# Tuning a minibinder against a ribosomal protein acetyltransferase

The target is [ribosomal protein bS18]-alanine N-acetyltransferase from Lachnospiraceae: MFFRYMEVRDVEEIWEMDQALFGSMAYSRQDFLRAVEGKYDRAIVLAEEEEILGYAILRVLGVEGELESIAVKKKHQGKGFGKQLLREILSIGDREAIQKIFLEVRESNSPARVIYEREGFRAFSKRKAYYRDPEEDAILMERTIQ

The starting design is a 67-residue minibinder: MTLAEEFSEFSNKNRPAVLEARDEFQRSGGDEQIVVDFLEKYKGGDFSAEFQDQLKALFEIPERPII

Here is the predicted structure of the unmutated complex.
Amino acid sequence: MFFRYMEVRDVEEIWEMDQALFGSMAYSRQDFLRAVEGKYDRAIVLAEEEEILGYAILRVLGVEGELESIAVKKKHQGKGFGKQLLREILSIGDREAIQKIFLEVRESNSPARVIYEREGFRAFSKRKAYYRDPEEDAILMERTIQ
Amino acid sequence: MTLAEEFSEFSNKNRPAVLEARDEFQRSGGDEQIVVDFLEKYKGGDFSAEFQDQLKALFEIPERPII
């Protein structure tokens, strides 16, 4: 297993994974192309042989980041890969001297929230009825890294 | 203070309004006038093209959960 930057050739596989995980909330193919090619984005994959196991996307704006997406293929979940992806994308933020990272997560997603809390994120706000399919509140979390 | 630090201080200070404007931006299909209007209201008319581009990029972040 290894980390590498996301490439245009990965987009189709990642887009399919995202649709399976997020349904109507999935990113478009164009959103992933922007993540690969845009000047503000840092997009990585966790790969093994020819398979992409998961990905993460951080958008760097000013001295802060927005963790846009972090996902692991369903069949590979529960194996610590989400935490490994999170640690790798935070390491990229550290190397770029960003000071704070934000994220938004479904209130019901306790496994993800536990992982984020262990990596230094803390909840600071909530947005009511922010997500759809199903409707659900978002927990806003932040991590200060310096 | 660098321009990067200035952007982050601005977006943090105005975070609730920034998030509401992001929602409006996305509902509009990406109307850039929303970015300009926000900057005029909360920063005033003295902002660089890079400052505007960064706010636009923040408004473009799709609304969805992460896992």

Binder helix 1 runs past target L61, E64, E66, E104 and R127, while helix 3 meets target K39, Y40 and L61. The binder's tail, residues 61 to 67, reaches among target D18, F22, Y27, I70 and Y116.

All structures and outcomes here are computed, not measured, with each effect judged by comparing predicted interfaces. Each variant is built on the best design so far, called the working design, and compared with it.

## 1. N12Y+R22L+I61Y

Problem: What does N12Y+R22L+I61Y do across helix 1 and the tail?

Solution: It ranks worse. Originally, N12 hydrogen-bonds to target E64, R22 pairs with target E104, and I61 touches target R59, E66 and E68. The variant cannot be placed reliably, so its contacts offer no explanation.

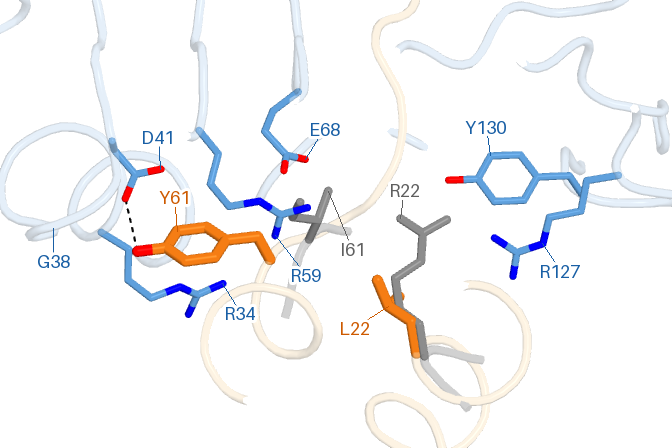
I61Y and R22L near target R59, E68, R127 and Y130, with old side chains gray, new ones orange and target residues blue. The close-ups each come from a single predicted structure, whose polar contacts are dashed; some don't hold up in repeat predictions, and the text doesn't count them.

## 2. I67L

Problem: Does I67L matter at the tail's tip?

Solution: It is expected to help, and becomes the working design. Leucine keeps target F22 and Y116 and adds L21, though a backbone hydrogen bond to target I70 goes. Its different branching may fit this hydrophobic patch better.

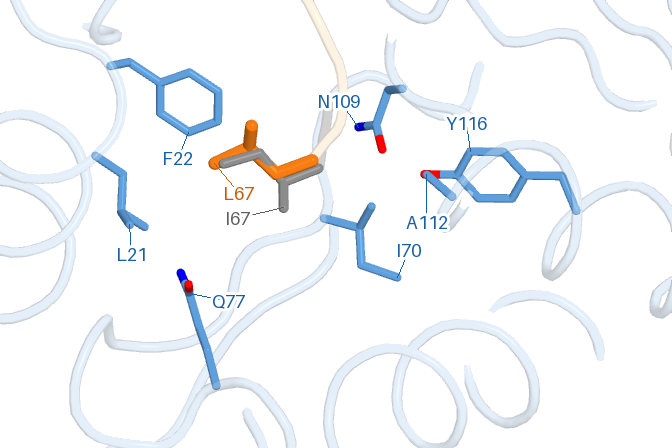
I67L among target L21, F22, I70 and Y116.

## 3. R15Y

Problem: How does R15Y fare on helix 1?

Solution: Predicted affinity is lower. Tyrosine rests against target F124 and L140, giving up arginine's salt bridge to target E66 and contact with F102. Positive charge probably suits this acidic spot better.

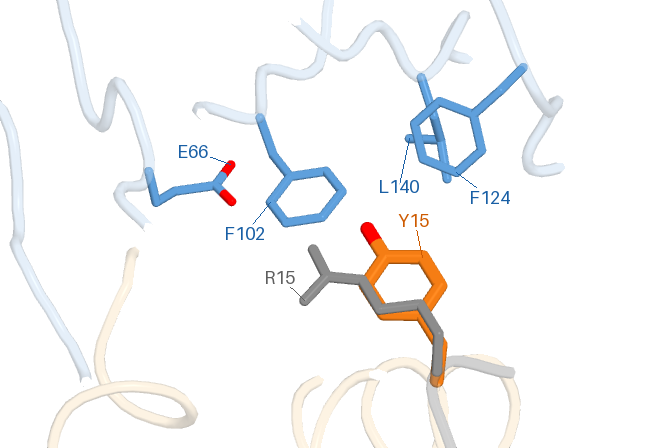
R15Y beside target E66, F102, F124 and L140.

## 4. N12R

Problem: What about adding charge to helix 1 with N12R?

Solution: It is predicted to be neutral and is not kept. A hydrogen bond to target E64 becomes a salt bridge, suggesting that either will serve.

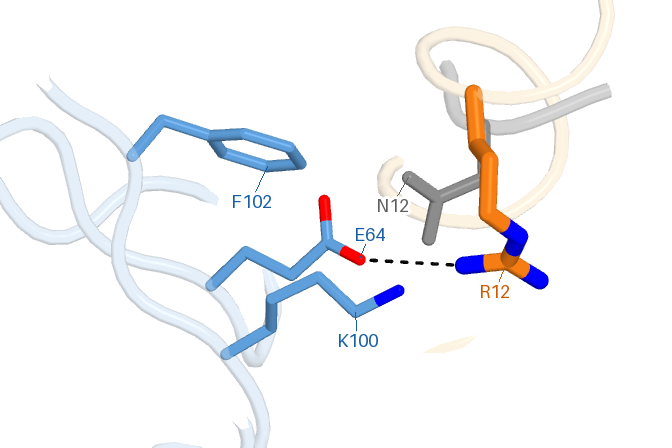
N12R near target E64, K100 and F102.

## 5. L19A+R22L+I66R

Problem: How does L19A+R22L+I66R affect helix 1 and the tail?

Solution: The variant ranks far worse. Binder positions 19 and 22 let go of target R127 and E104. R66 leaves isoleucine's hydrophobic neighbours, including target I70 and Y116, to pair with target D18. The binder also shifts, and no single mutation can be blamed.

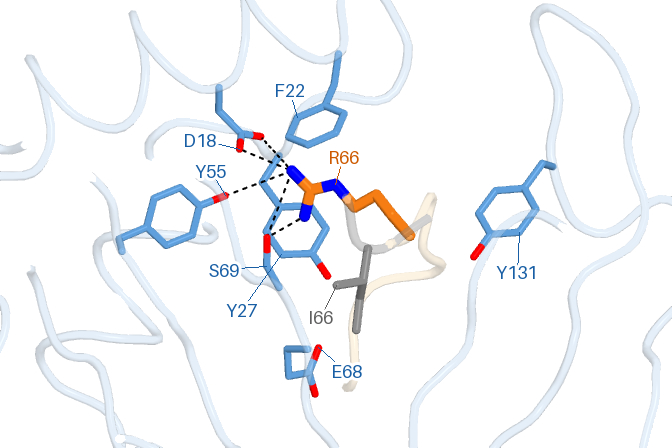
I66R with target D18, F22, Y55 and S69.

## 6. D53E+I66D

Problem: What follows from D53E+I66D, in helix 3 and the tail?

Solution: The pair is expected to hurt. E53 preserves the contacts with target K39 and Y40. D66 trades hydrophobic packing and a backbone hydrogen bond for polar links to target R106 and N109, making it the likelier cause.

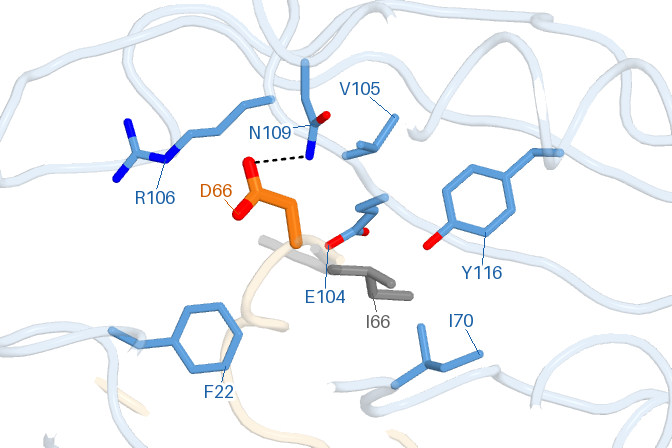
I66D near target I70, R106, N109 and Y116.

## 7. F7V

Problem: What happens when F7V shrinks a helix 1 side chain?

Solution: Predicted affinity is far lower. F7 lies against target L61 and G62, whereas valine yields no dependable pose. The large ring may help seat the helix.

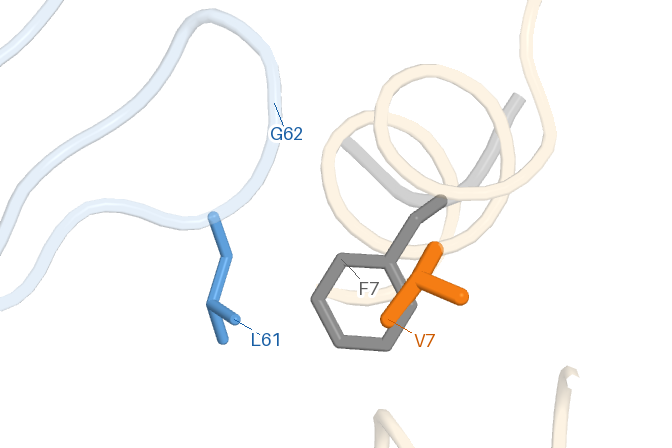
F7V beside target L61 and G62.

## 8. S11V+P62R+I66V

Problem: Where does S11V+P62R+I66V, spanning helix 1 and the tail, rank?

Solution: It ranks better, and all three mutations carry forward. R62 keeps proline's contact with target Y27, adding a backbone hydrogen bond there and a salt bridge to target D31. V66 retains only target S69 and Y116, and position 11 hardly engages before or after. The salt bridge is a plausible contributor, though not isolated here.

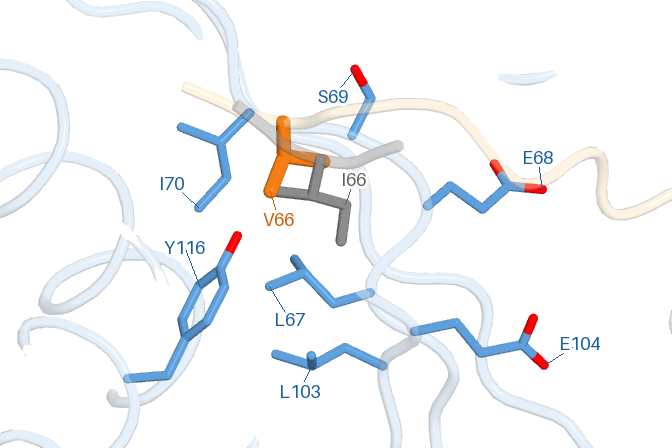
I66V among target S69, I70, L103 and Y116.

## 9. L19G+E60D+R64P

Problem: What does L19G+E60D+R64P do to helices 1 and 3 and the tail?

Solution: It is predicted to be strongly deleterious. R64 pairs with target D18, touches F22 and Y27, and hydrogen-bonds to M25, Y55 and S69; proline merely rests on target E68 and E104. G19 loses target R127, and position 60 switches its salt bridge from target R59 to R34. Several losses may add up.

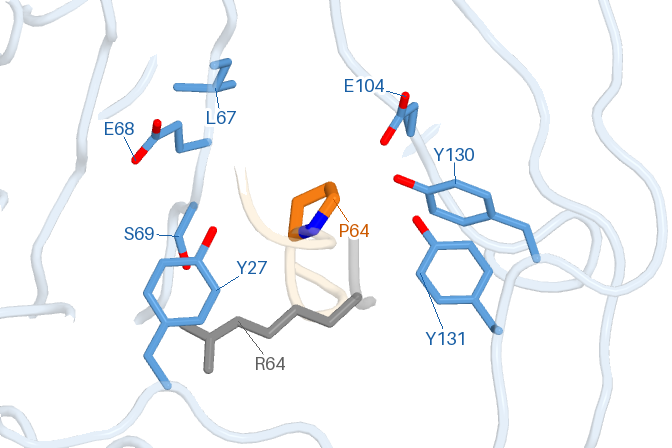
R64P near target Y27, E68, S69 and E104.

## 10. Q54W+R64M+P65V

Problem: How does Q54W+R64M+P65V fare in helix 3 and the tail?

Solution: It is predicted to bind worse. M64 exchanges arginine's polar network for contact with target E68. W54 loses a hydrogen bond to target G62, and position 65 moves from target R106 to F22 and M25. Losing R64 is again a suspect, without proof.

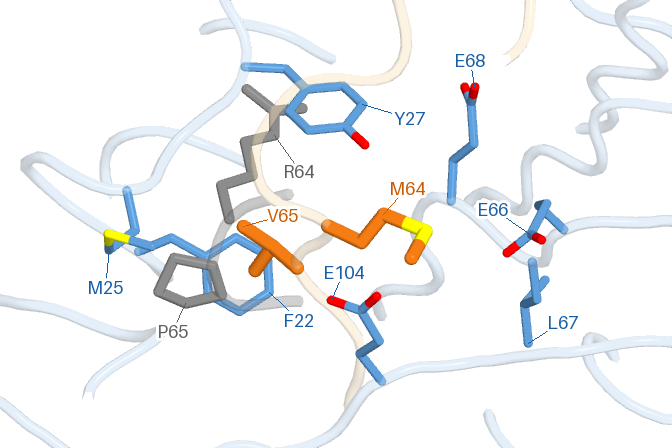
R64M and P65V near target F22, M25 and E68, with the old binder overlaid on the new pose.

## 11. L19K+R22Q

Problem: What comes of L19K+R22Q on helix 1?

Solution: It is expected to hurt substantially. Leucine's packing against target R127 gives way to a lysine that may repel it, while Q22 loses the salt bridge to target E104. Either could contribute.

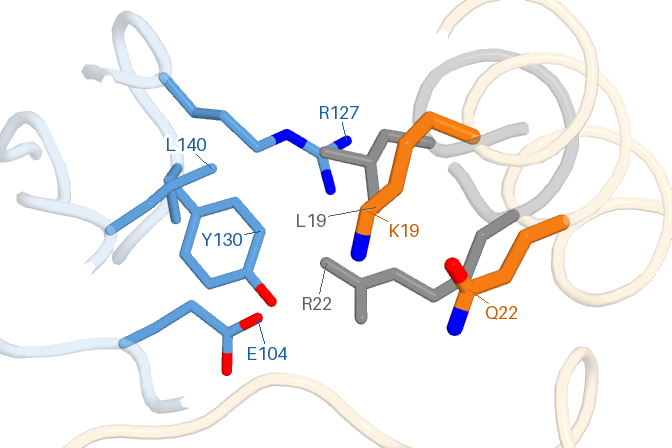
L19K+R22Q facing target E104, R127 and Y130.

## 12. E63P+P65V

Problem: What if E63P+P65V relocates a proline within the tail?

Solution: Predicted affinity is higher, and the working design takes both mutations. P63 removes a negative charge near target E66 and E104, plausibly easing repulsion. Position 65 moves from target R106 to S69, V105 and Y116, and binder R64 gains a backbone hydrogen bond to target E68.

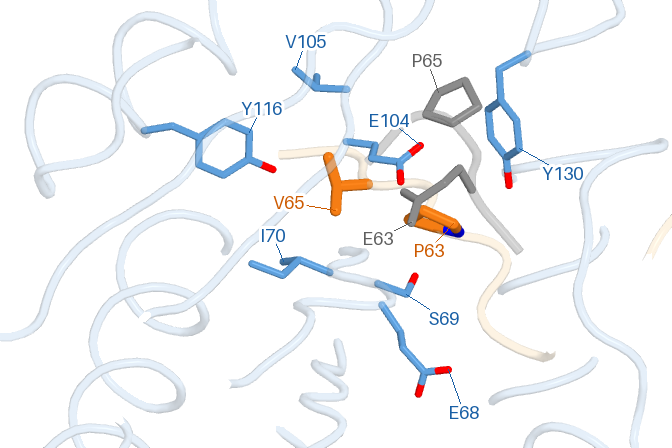
E63P+P65V among target S69, E104, V105, Y116 and Y130.

## 13. A4S+E50Q+V65M

Problem: How does A4S+E50Q+V65M play out across helices 1 and 3 and the tail?

Solution: It is predicted to be beneficial and becomes the working design. The longer, flexible M65 keeps target S69 and swaps target V105 and Y116 for L67 and I70. S4 still touches target G62, while Q50 releases target K39 and Y40. Methionine's fit may outweigh that loss, but the credit cannot be divided.

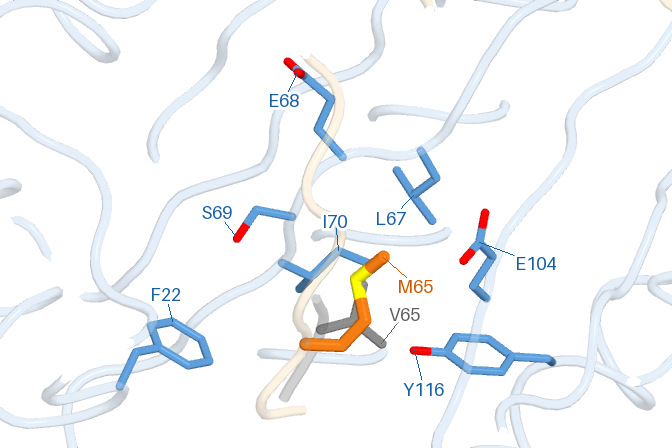
V65M beside target L67, S69, I70 and Y116.

## 14. S4A+V66D+L67I

Problem: What does S4A+V66D+L67I do at the binder's two ends?

Solution: It ranks about the same and is set aside. A4 still meets target G62, and I67 adds target A71 and V72. D66 keeps valine's backbone hydrogen bonds to target I70 and V72 and gains a hydrogen bond to target Q77. The extra contacts bring no evident gain.

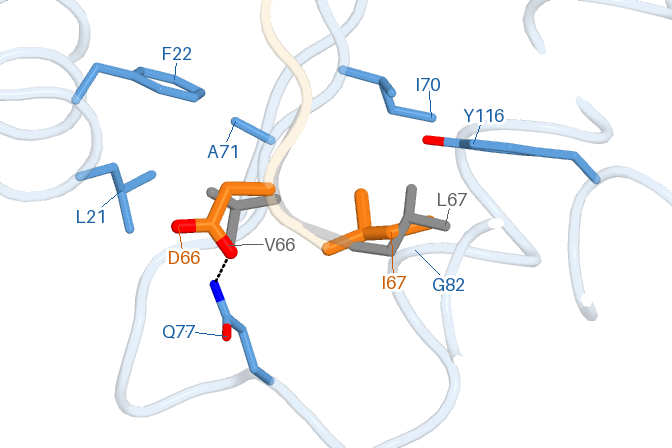
V66D and L67I near target F22, I70, A71 and Q77.

## 15. L19K

Problem: What does the helix 1 mutation L19K do alone?

Solution: The variant is predicted to bind far worse. Lysine leaves target R127, hydrogen-bonding to target S125 and touching L140. Binder F7 and R15 lose their contacts with target G62 and F124, respectively, so leucine may help position the whole helix.

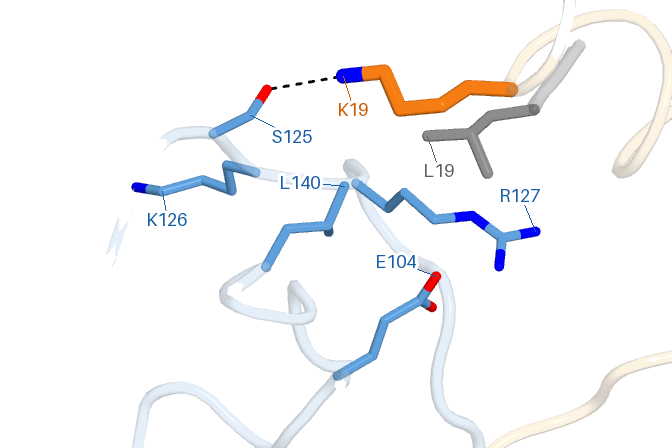
L19K with target S125, R127 and L140.

## 16. R62W

Problem: How does the tail loop respond to R62W?

Solution: The mutation is predicted to be deleterious. Tryptophan holds on to target Y27 and adds M25, but cannot form the salt bridge to target D31. Charge seems more useful here than extra packing.

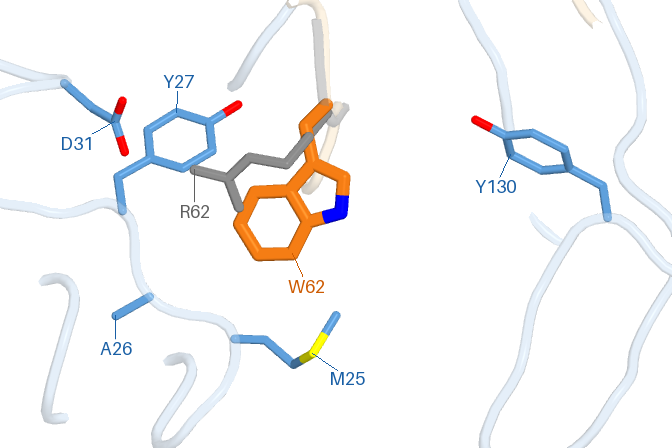
R62W beside target M25, Y27 and D31.

## 17. N12R+Q54L+V66D

Problem: What results from N12R+Q54L+V66D, in helices 1 and 3 and the tail?

Solution: Predicted affinity is essentially unchanged, so the working design stays. R12 pairs with target E64, and L54 touches target Y40 and L61 as glutamine does. D66 again adds target Q77 and preserves its backbone bonds, which may explain why aspartate is tolerated in this version of the tail.

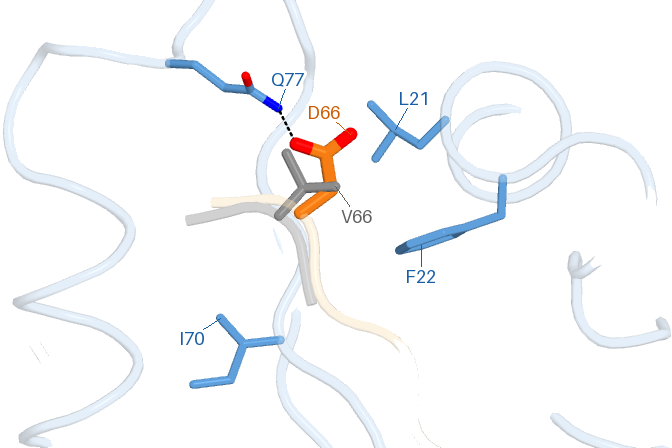
V66D near target F22, I70 and Q77.

## 18. L58F

Problem: Does enlarging a helix 3 side chain with L58F matter?

Solution: It is expected to make little difference and is not adopted. Phenylalanine keeps target L61 and also reaches E66, suggesting room for either hydrophobic residue.

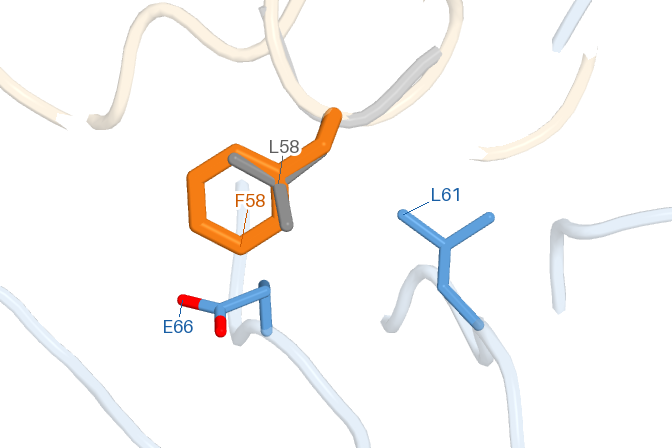
L58F beside target L61 and E66.

## What this target wants

Variant 13 is the overall best and ranks far better than the start, with a confidently predicted interface. It carries A4S+S11V+E50Q+P62R+E63P+P65M+I66V+I67L.

Final sequence: MTLSEEFSEFVNKNRPAVLEARDEFQRSGGDEQIVVDFLEKYKGGDFSAQFQDQLKALFEIRPRMVL

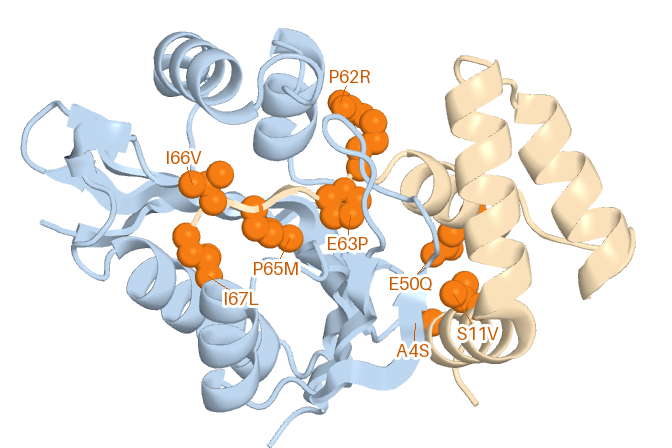
The final complex, with the target pale blue, the binder pale orange and mutated side chains as orange spheres.

On binder helix 1, the predictions favor aromatic F7 against target L61 and G62, hydrophobic L19 against target R127, and positive R15 by target E66. R22, paired with target E104, also looks worth keeping, though it is only changed alongside other residues.

In the tail, they favor arginine at 62 for target D31 and probably at 64 for target D18. Proline at 63 and methionine at 65 belong to favored combinations, and leucine suits 67, ending up against target I70, A112, I115 and Y116.

Binder positions 12, 54 and 58 tolerate some substitution, as does 66 once its backbone pairs with target I70 and V72. The predictions argue against shrinking F7, replacing L19 or trading the salt-bridging arginines for uncharged side chains.